Researcher: The target is a GrdX family protein from Aminobacterium sp. MB27-C1.

Target sequence: MGRKLLVTNNKTLCKRVKNVECVEGSSFDVLVVARDYIHQGWVLLSHPLYGNLRPYQHPFRSLLLEAPSENSVRQVDTYSLELIENALSIYRSCGERILKVSSLSEEMIDDFSFLDKELIKESLNKYSMFFSAGDEQR

Starting nanobody, numbered sequentially: QVQLVESGGGLVQAEGSLRLSCLVSGDISDSYVMGWYRQAPGKQREFVARINFFGFTFYADSVRGRFTISKDNSKKTLYLQMGSLQPEDTAVYYCRLNSYGSYWGQGTQVTVSS

A model of the two together, with the target as the first chain:
């Protein structure tokens, strides 16, 4: 049973997930935060490019990570590093075309937030990361 | 309702030290990230340090090795121990708590004179 963390810029998930780091910013900023964790020995439990969505098609990224064991923070997981660096490279190539929440209507934000939640819902359920219904604040 | 109150700022000479504190009041979940940010006049607010609920710490390159973030859960207090202070560290320092909402303190001024 490893310690799990969700890193996301999706505020809907921020309110519903127990172990979450809420990133204020773009999907690119989420990837940078995840890379910071990987360099401290955390391992990706989900593919950073899930859903096969391009940076201009979806404003949110939600990445699930597992902490290193307490007696073995020894080295960076090379597979996780390869995955996150590939994702960052793709996002850098899109530059200013990265879809930003600030450019979207409230209806579009709601729709994208729901889609993102649905894409990762089974992974979050697997690790019991959702709050119970009724514990949600808002 | 969550409130954050910073203290410990002030005027200090270069190479000096300060310890900032941030007292958290109110009901919060056990799953939160706390951190320090700073903003100098005319500049964007920048990240300084953060600590997650598992105790992992992260630092901006400009402060790594000089600043230490820590927390005392029993006192609901976040700390920033600042050493080897330089004039470029002059800023308003803000405490942040990030849970299922984002909460900020009012800030405390740190001024480092040469």
């Amino acid at each position: 049973m490893g310690r799990k963390l969700l890193v996301t810029n999706n505020k809907t998930l921020c309110k519903r997930v127990k172990n979450v780091e809420c990133v204020e910013g773009s999907s690119f900023d989420v990837l940078v935060v995840a890379r910071d964790y990987i360099h401290q020995g955390w391992v990706l439990l989900s593919h950073p490019l899930y859903g096969n969505l391009r940076p201009y098609q979806h404003p949110f990224r939600s990445l699930l990570l597992e902490a290193p064991s307490e007696n073995s923070v020894r080295q960076v997981d090379t597979y996780s590093l390869e995955l996150i660096e590939n994702a960052l490279s793709i996002y850098r190539s899109c530059g200013e075309r990265i879809l930003k929440v600030s450019s979207l209507s409230e209806e579009m934000i709601d729709d994208f937030s729901f889609l993102d939640k649905e894409l990762i819902k089974e992974s979050l359920n697997k690790y019991s990361m959702f709050f119970s219904a009724g514990d949600e604040q808002r | 309702q969550v409130q954050l109150v910073e203290s410990g700022g002030g005027l200090v000479q270069a190479e000096g030290s300060l310890r900032l504190s941030c007292l958290v009041s109110g009901d919060i979940s056990d799953s939160y990230v706390m951190g320090w940010y700073r903003q100098a006049p005319g500049k964007q607010r920048e990240f300084v340090a953060r600590i997650n609920f598992f105790g992992f710490t992260f630092y901006a390159d400009s402060v790594r090795g000089r600043f230490t973030i820590s927390k005392d859960n029993s006192k609901k207090t976040l700390y920033l121990q600042m050493g080897s202070l330089q004039p470029e560290d002059t800023a308003v320092y803000y405490c942040r708590l990030n849970s299922y909402g984002s909460y900020w303190g009012q800030g405390t001024q740190v001024t480092v004179s040469s």

Modeller: Every structure and binding effect here is computed, not measured.

Researcher: After F53Y+F54W+F56L, does the nanobody bind more or less avidly?

Modeller: Far less avidly, the predictions suggest. In the starting design, these CDR2 phenylalanines lie against the target: Phe53 on Leu5 and Asn19, Phe54 on Arg3 and Trp42, and Phe56 on Trp42 and Pro68. The replacements preserve much of their hydrophobicity but alter shape, and no reliable complex emerges. The starting design remains the baseline.

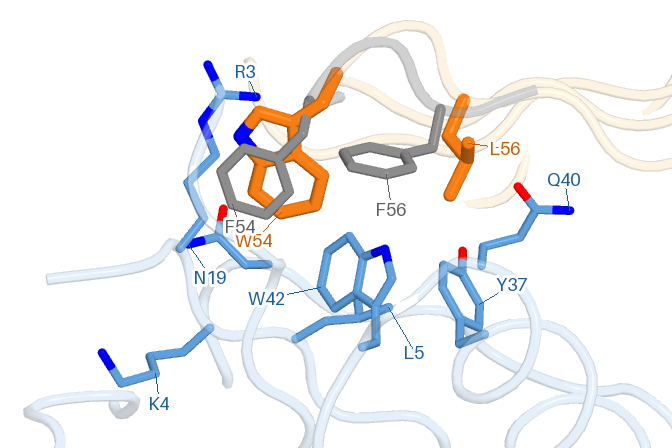
F54W and F56L near target Arg3, Tyr37 and Trp42, with old side chains gray, new ones orange and target residues blue. These views use one predicted model apiece and draw its polar contacts as dashes; only those that persist from model to model count as bonds in the text.

Researcher: Is N52T+F54N a poorer binder than the baseline?

Modeller: Yes, predicted to be much poorer, with no dependable pose. It removes both the amide of binder Asn52, which hydrogen-bonds to target Tyr37, and the ring covering target Trp42. Either loss could matter.

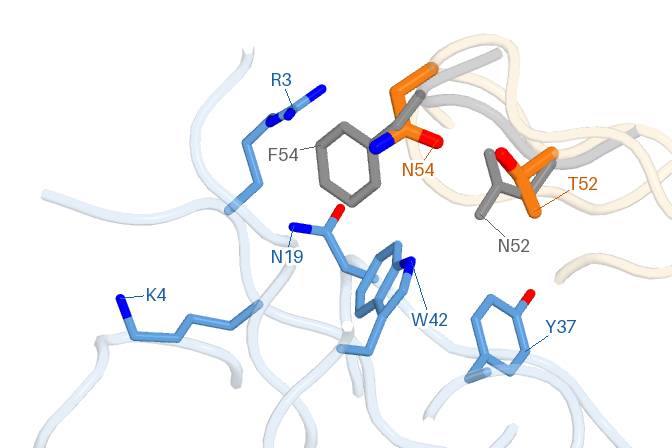
N52T and F54N overlaid on the baseline pose, near target Arg3, Tyr37 and Trp42.

Researcher: Stronger or weaker with F53W+T57K+Y100P?

Modeller: Weaker, as modelled, and its placement is uncertain. Binder Thr57 bonds to target Gln40 through its backbone, which lysine could in principle preserve. But tryptophan may crowd target Leu5, and proline removes the CDR3 ring resting on target Lys15.

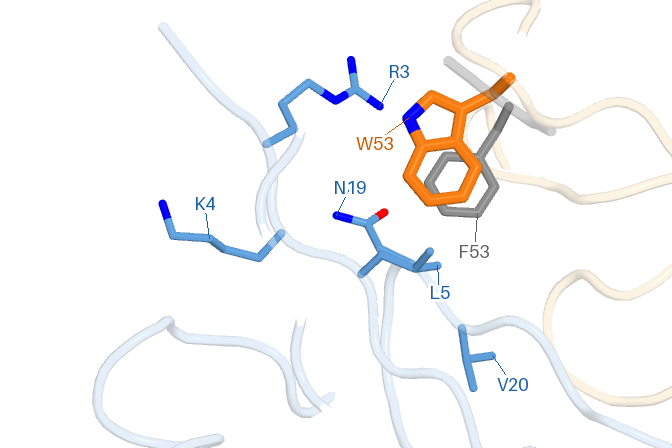
F53W near target Leu5, Asn19 and Val20.

Researcher: What outcome is expected from R96E+S102L in CDR3?

Modeller: Likely comparable binding, so the baseline stays. Binder Arg96 gives up its salt bridge to target Glu24, and the new glutamate finds no steady partner. Meanwhile Leu102 settles against Glu24, which the serine only brushed. The added packing may offset the loss, or the bridge may contribute little.

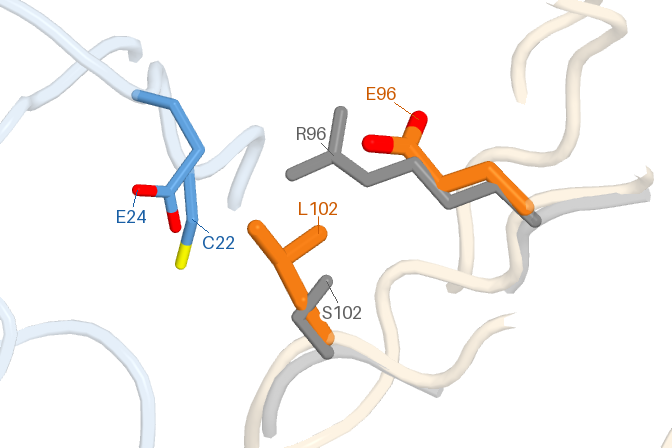
R96E and S102L near target Cys22 and Glu24.

Researcher: Does S31V bind more or less avidly?

Modeller: Much less avidly, by prediction, with no convincing pose. Ser31, in CDR1, hydrogen-bonds to the target's Asn19 and Lys18 backbone. Valine is branched and has no hydroxyl, so this target loop probably favors a small, polar partner.

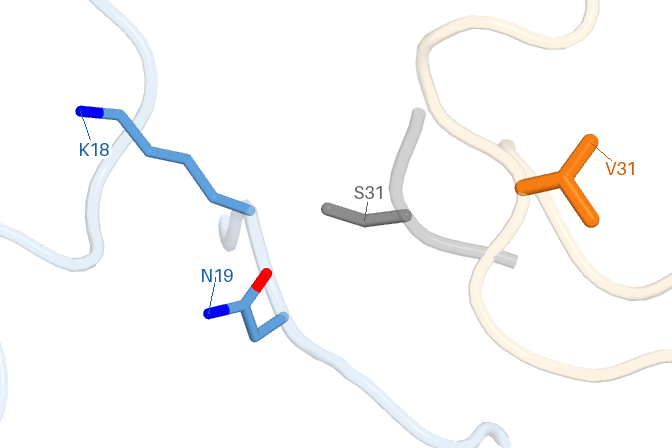
S31V overlaid on the baseline pose, near target Lys18 and Asn19.

Researcher: Is V33T+F53D a poorer binder?

Modeller: Yes, far poorer in the model, and it cannot be placed reliably. Binder Val33 rests against target Glu21, and threonine makes that spot more polar. Aspartate puts a charge where Phe53 covered the target's hydrophobic Leu5. That looks costly, though the effects cannot be separated.

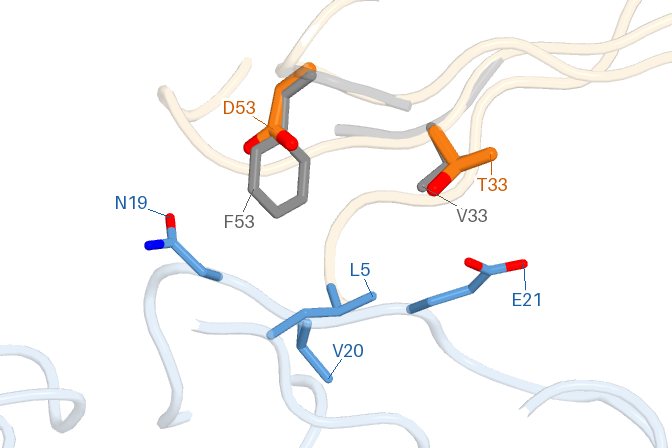
V33T and F53D overlaid on the baseline pose, near target Leu5, Asn19 and Glu21.

Researcher: Stronger or weaker for F54D+F56D+Y100R?

Modeller: Much weaker is the prediction, without a trustworthy complex. Carboxylates replace the rings around target Trp42, and burying them would cost favorable contact with water. Binder Arg100 may also be repelled by target Lys15.

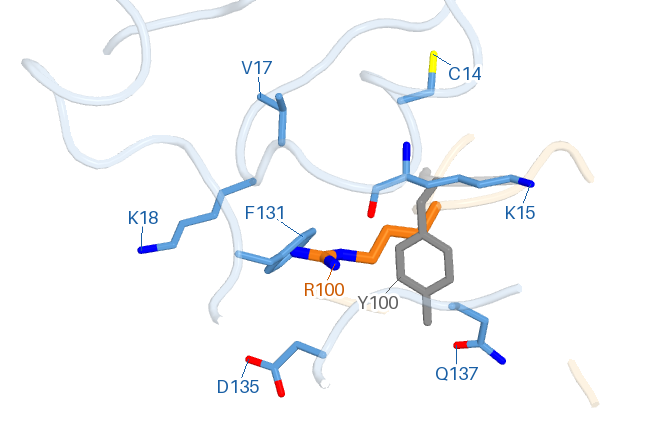
Y100R overlaid on the baseline pose, near target Lys15 and Lys18.

Researcher: What is expected from N52T alone?

Modeller: Binding is likely severely impaired, and the pose becomes uncertain. Threonine can hydrogen-bond, but it is shorter and branched, so it may not reach target Tyr37 as asparagine does. This substitution could account for the second round's result by itself, leaving F54N's effect unknown.

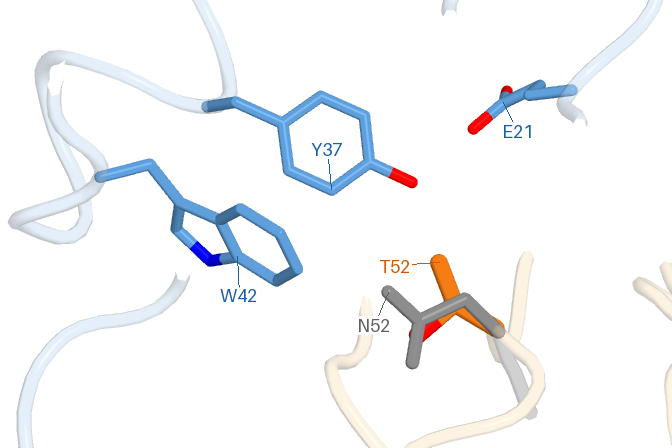
N52T overlaid on the baseline pose, near target Glu21, Tyr37 and Trp42.

Researcher: More or less avid with S31W+R50I+F56Q?

Modeller: Far less, it seems from the modelling, with no settled pose. Bulky tryptophan replaces the hydrogen-bonding Ser31, isoleucine cannot keep binder Arg50's salt bridge to target Glu21, and glutamine offers target Trp42 a more polar neighbor.

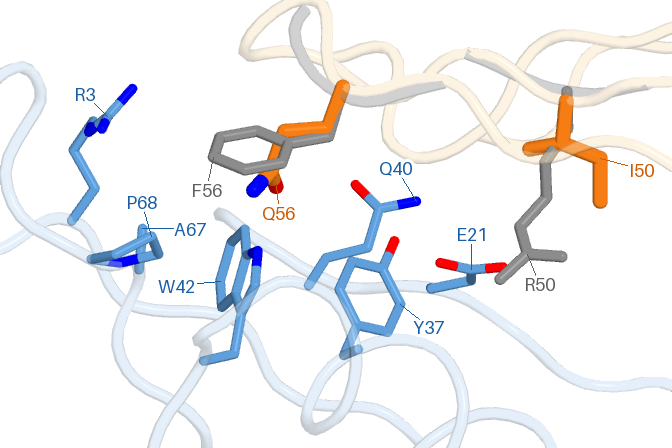
R50I and F56Q overlaid on the baseline pose, near target Glu21, Trp42 and Pro68.

Researcher: Is S31R+V33F+F56H poorer than the baseline?

Modeller: Yes, predicted to be far poorer, again lacking a credible complex. Both CDR1 side chains grow considerably and may crowd the target between Lys18 and Glu21. Histidine keeps a ring beside target Trp42, but a more polar one.

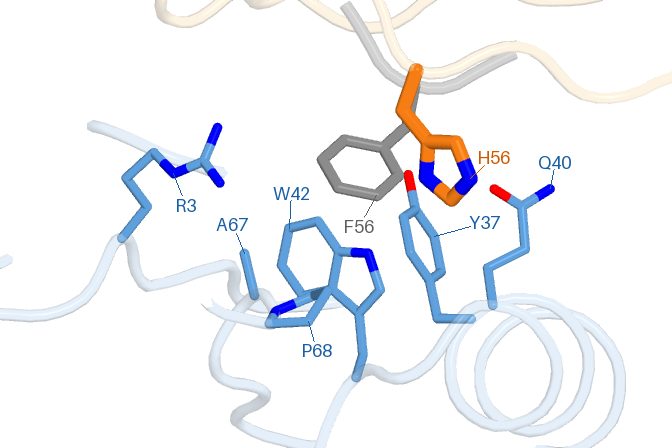
F56H overlaid on the baseline pose, near target Tyr37, Trp42 and Pro68.

Researcher: Stronger or weaker with G101D?

Modeller: Stronger, as computed, and it becomes the baseline. Neither glycine nor aspartate at this CDR3 position holds a steady target contact. Elsewhere, binder Arg50 gains a salt bridge to target Asp36, while binder Ser31 loses its hydrogen bond to target Asn19. The effect may be indirect, perhaps through loop shape.

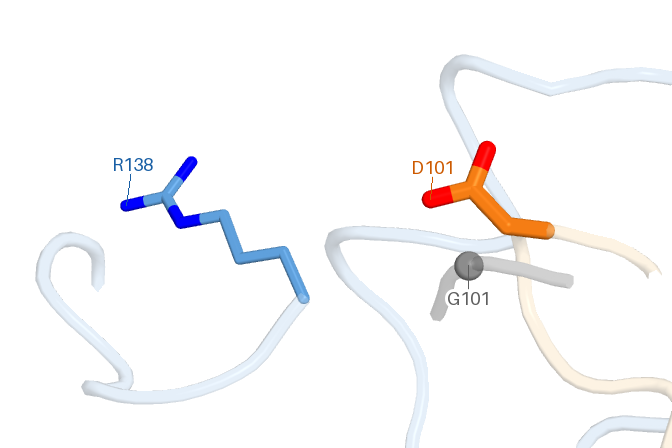
G101D with target Arg138.

Researcher: What is the expected outcome of F54H+D101W?

Modeller: Likely greatly impaired, with no reliable pose, so Asp101 and Phe54 stay. Histidine is smaller and more polar than the ring lying against target Arg3, Asn19 and Trp42. Tryptophan also removes the newly acquired aspartate, so either could be responsible.

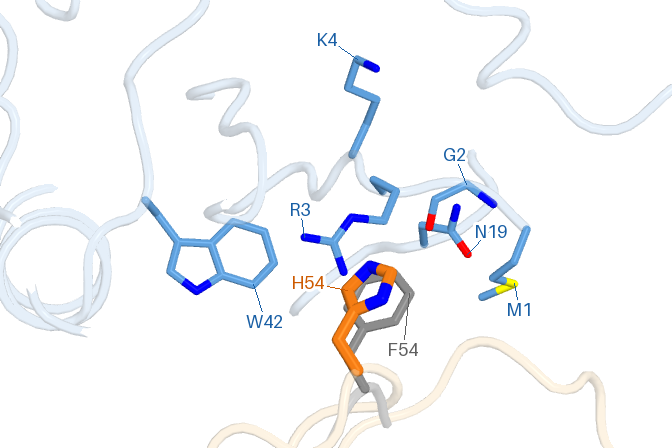
F54H near target Arg3, Asn19 and Trp42.

Researcher: After D101E+S102G, is binding more or less avid?

Modeller: More avid, the model suggests, and both carry forward. The longer Glu101 just reaches target Arg138, while Gly102 gives up serine's faint touch on target Glu24. Binder Asn98 gains packing on target Cys22, but Arg50 loses its bridge to target Asp36 and Phe54 leaves target Asn19. These contacts do not clearly explain the gain.

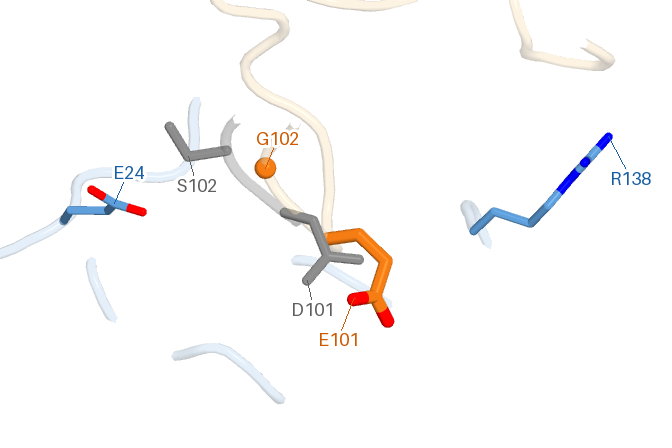
D101E and S102G with target Glu24 and Arg138.

Researcher: Is F56V+G102T a poorer binder than that?

Modeller: No, it is predicted to be better, and becomes the baseline. Phe56 lay against target Trp42, Pro68 and Arg74; the compact, nonpolar valine keeps Trp42 and picks up Tyr37. Thr102 supplies a hydroxyl that hydrogen-bonds to target Glu24, where glycine offered nothing. Binder Ser31 now bonds to the backbone of target Asn19 and Val20, although Arg50's bridge to target Glu21 and Asn98's packing on target Cys22 disappear. Either substitution may drive the gain.

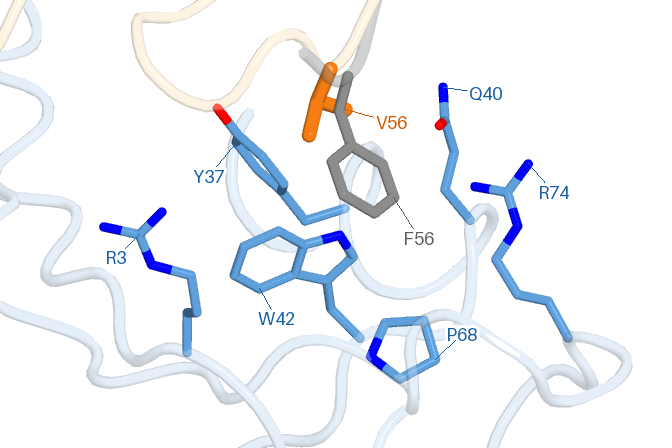
F56V near target Tyr37, Trp42, Pro68 and Arg74.

Researcher: Stronger or weaker for S29P+F54Y+S99T?

Modeller: Stronger, by prediction, and all three are kept. Tyr54 retains phenylalanine's packing on target Arg3, Leu5, Asn19 and Trp42, and adds packing on Lys4 and a hydrogen bond to its backbone. Binder Pro29, like the serine, has no steady contact, and Thr99 still only grazes target Cys22. Binder Tyr100 loses a contact with target Lys11. The tyrosine's added hydroxyl is a plausible explanation, but no variant isolates it.

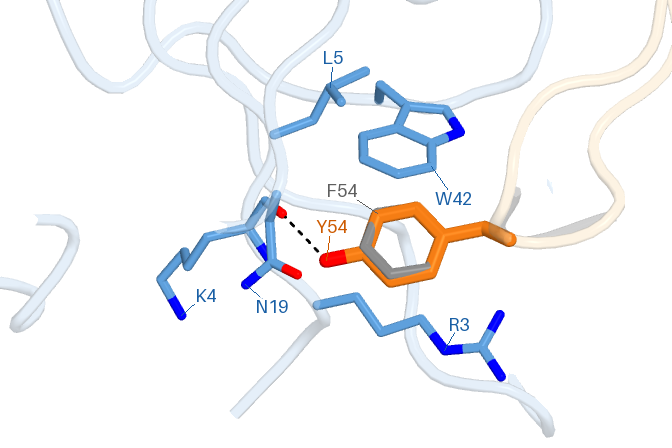
F54Y near target Arg3, Lys4, Leu5, Asn19 and Trp42.

Researcher: Which design is best overall?

Modeller: This last one, with a confidently modelled interface and far better predicted binding than the start. It carries S29P+F54Y+F56V+S99T+G101E+S102T.

Final sequence: QVQLVESGGGLVQAEGSLRLSCLVSGDIPDSYVMGWYRQAPGKQREFVARINFYGVTFYADSVRGRFTISKDNSKKTLYLQMGSLQPEDTAVYYCRLNTYETYWGQGTQVTVSS

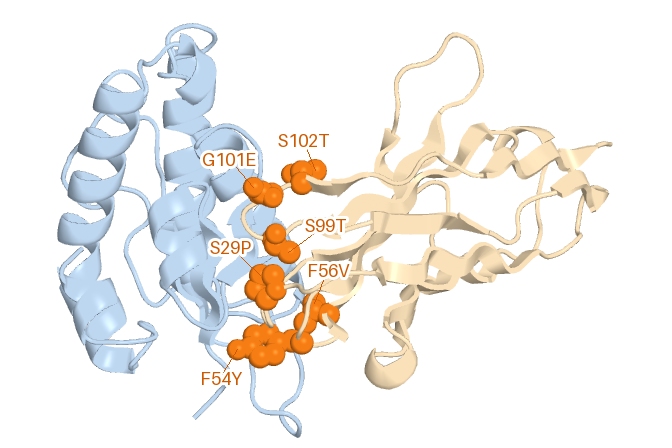
The final complex, with the target pale blue, the binder pale orange and side chains differing from the start as orange spheres.

Researcher: What does this target want from a binder?

Modeller: The predictions favor a largely hydrophobic CDR2 surface: Phe53 on target Leu5, Tyr54 reaching the target's Lys4 backbone, Val56 against target Tyr37 and Trp42, and Phe58 along the helix bearing target Asp36, Tyr37 and Gln40. Position 56 need not be aromatic.

Around that, they favor precisely sized polar groups. Ser31, meeting the target backbone at Asn19 and Val20, and Asn52, bonding to target Tyr37, have the clearest support, since a lone substitution at either sharply weakens predicted binding. In the final model, Arg50 pairs with target Asp36, Arg96 and Thr102 engage target Glu24, Asn98 bonds to the target's Cys22 backbone, and Tyr100 rests on target Lys15. An acidic residue at binder position 101 is also favored, for unclear reasons.

They disfavor valine at binder position 31 and threonine at 52. Bulky residues at 31 and 33, and charged or strongly polar ones at 53, 54 and 56, also look best avoided, though that evidence comes only from combined substitutions.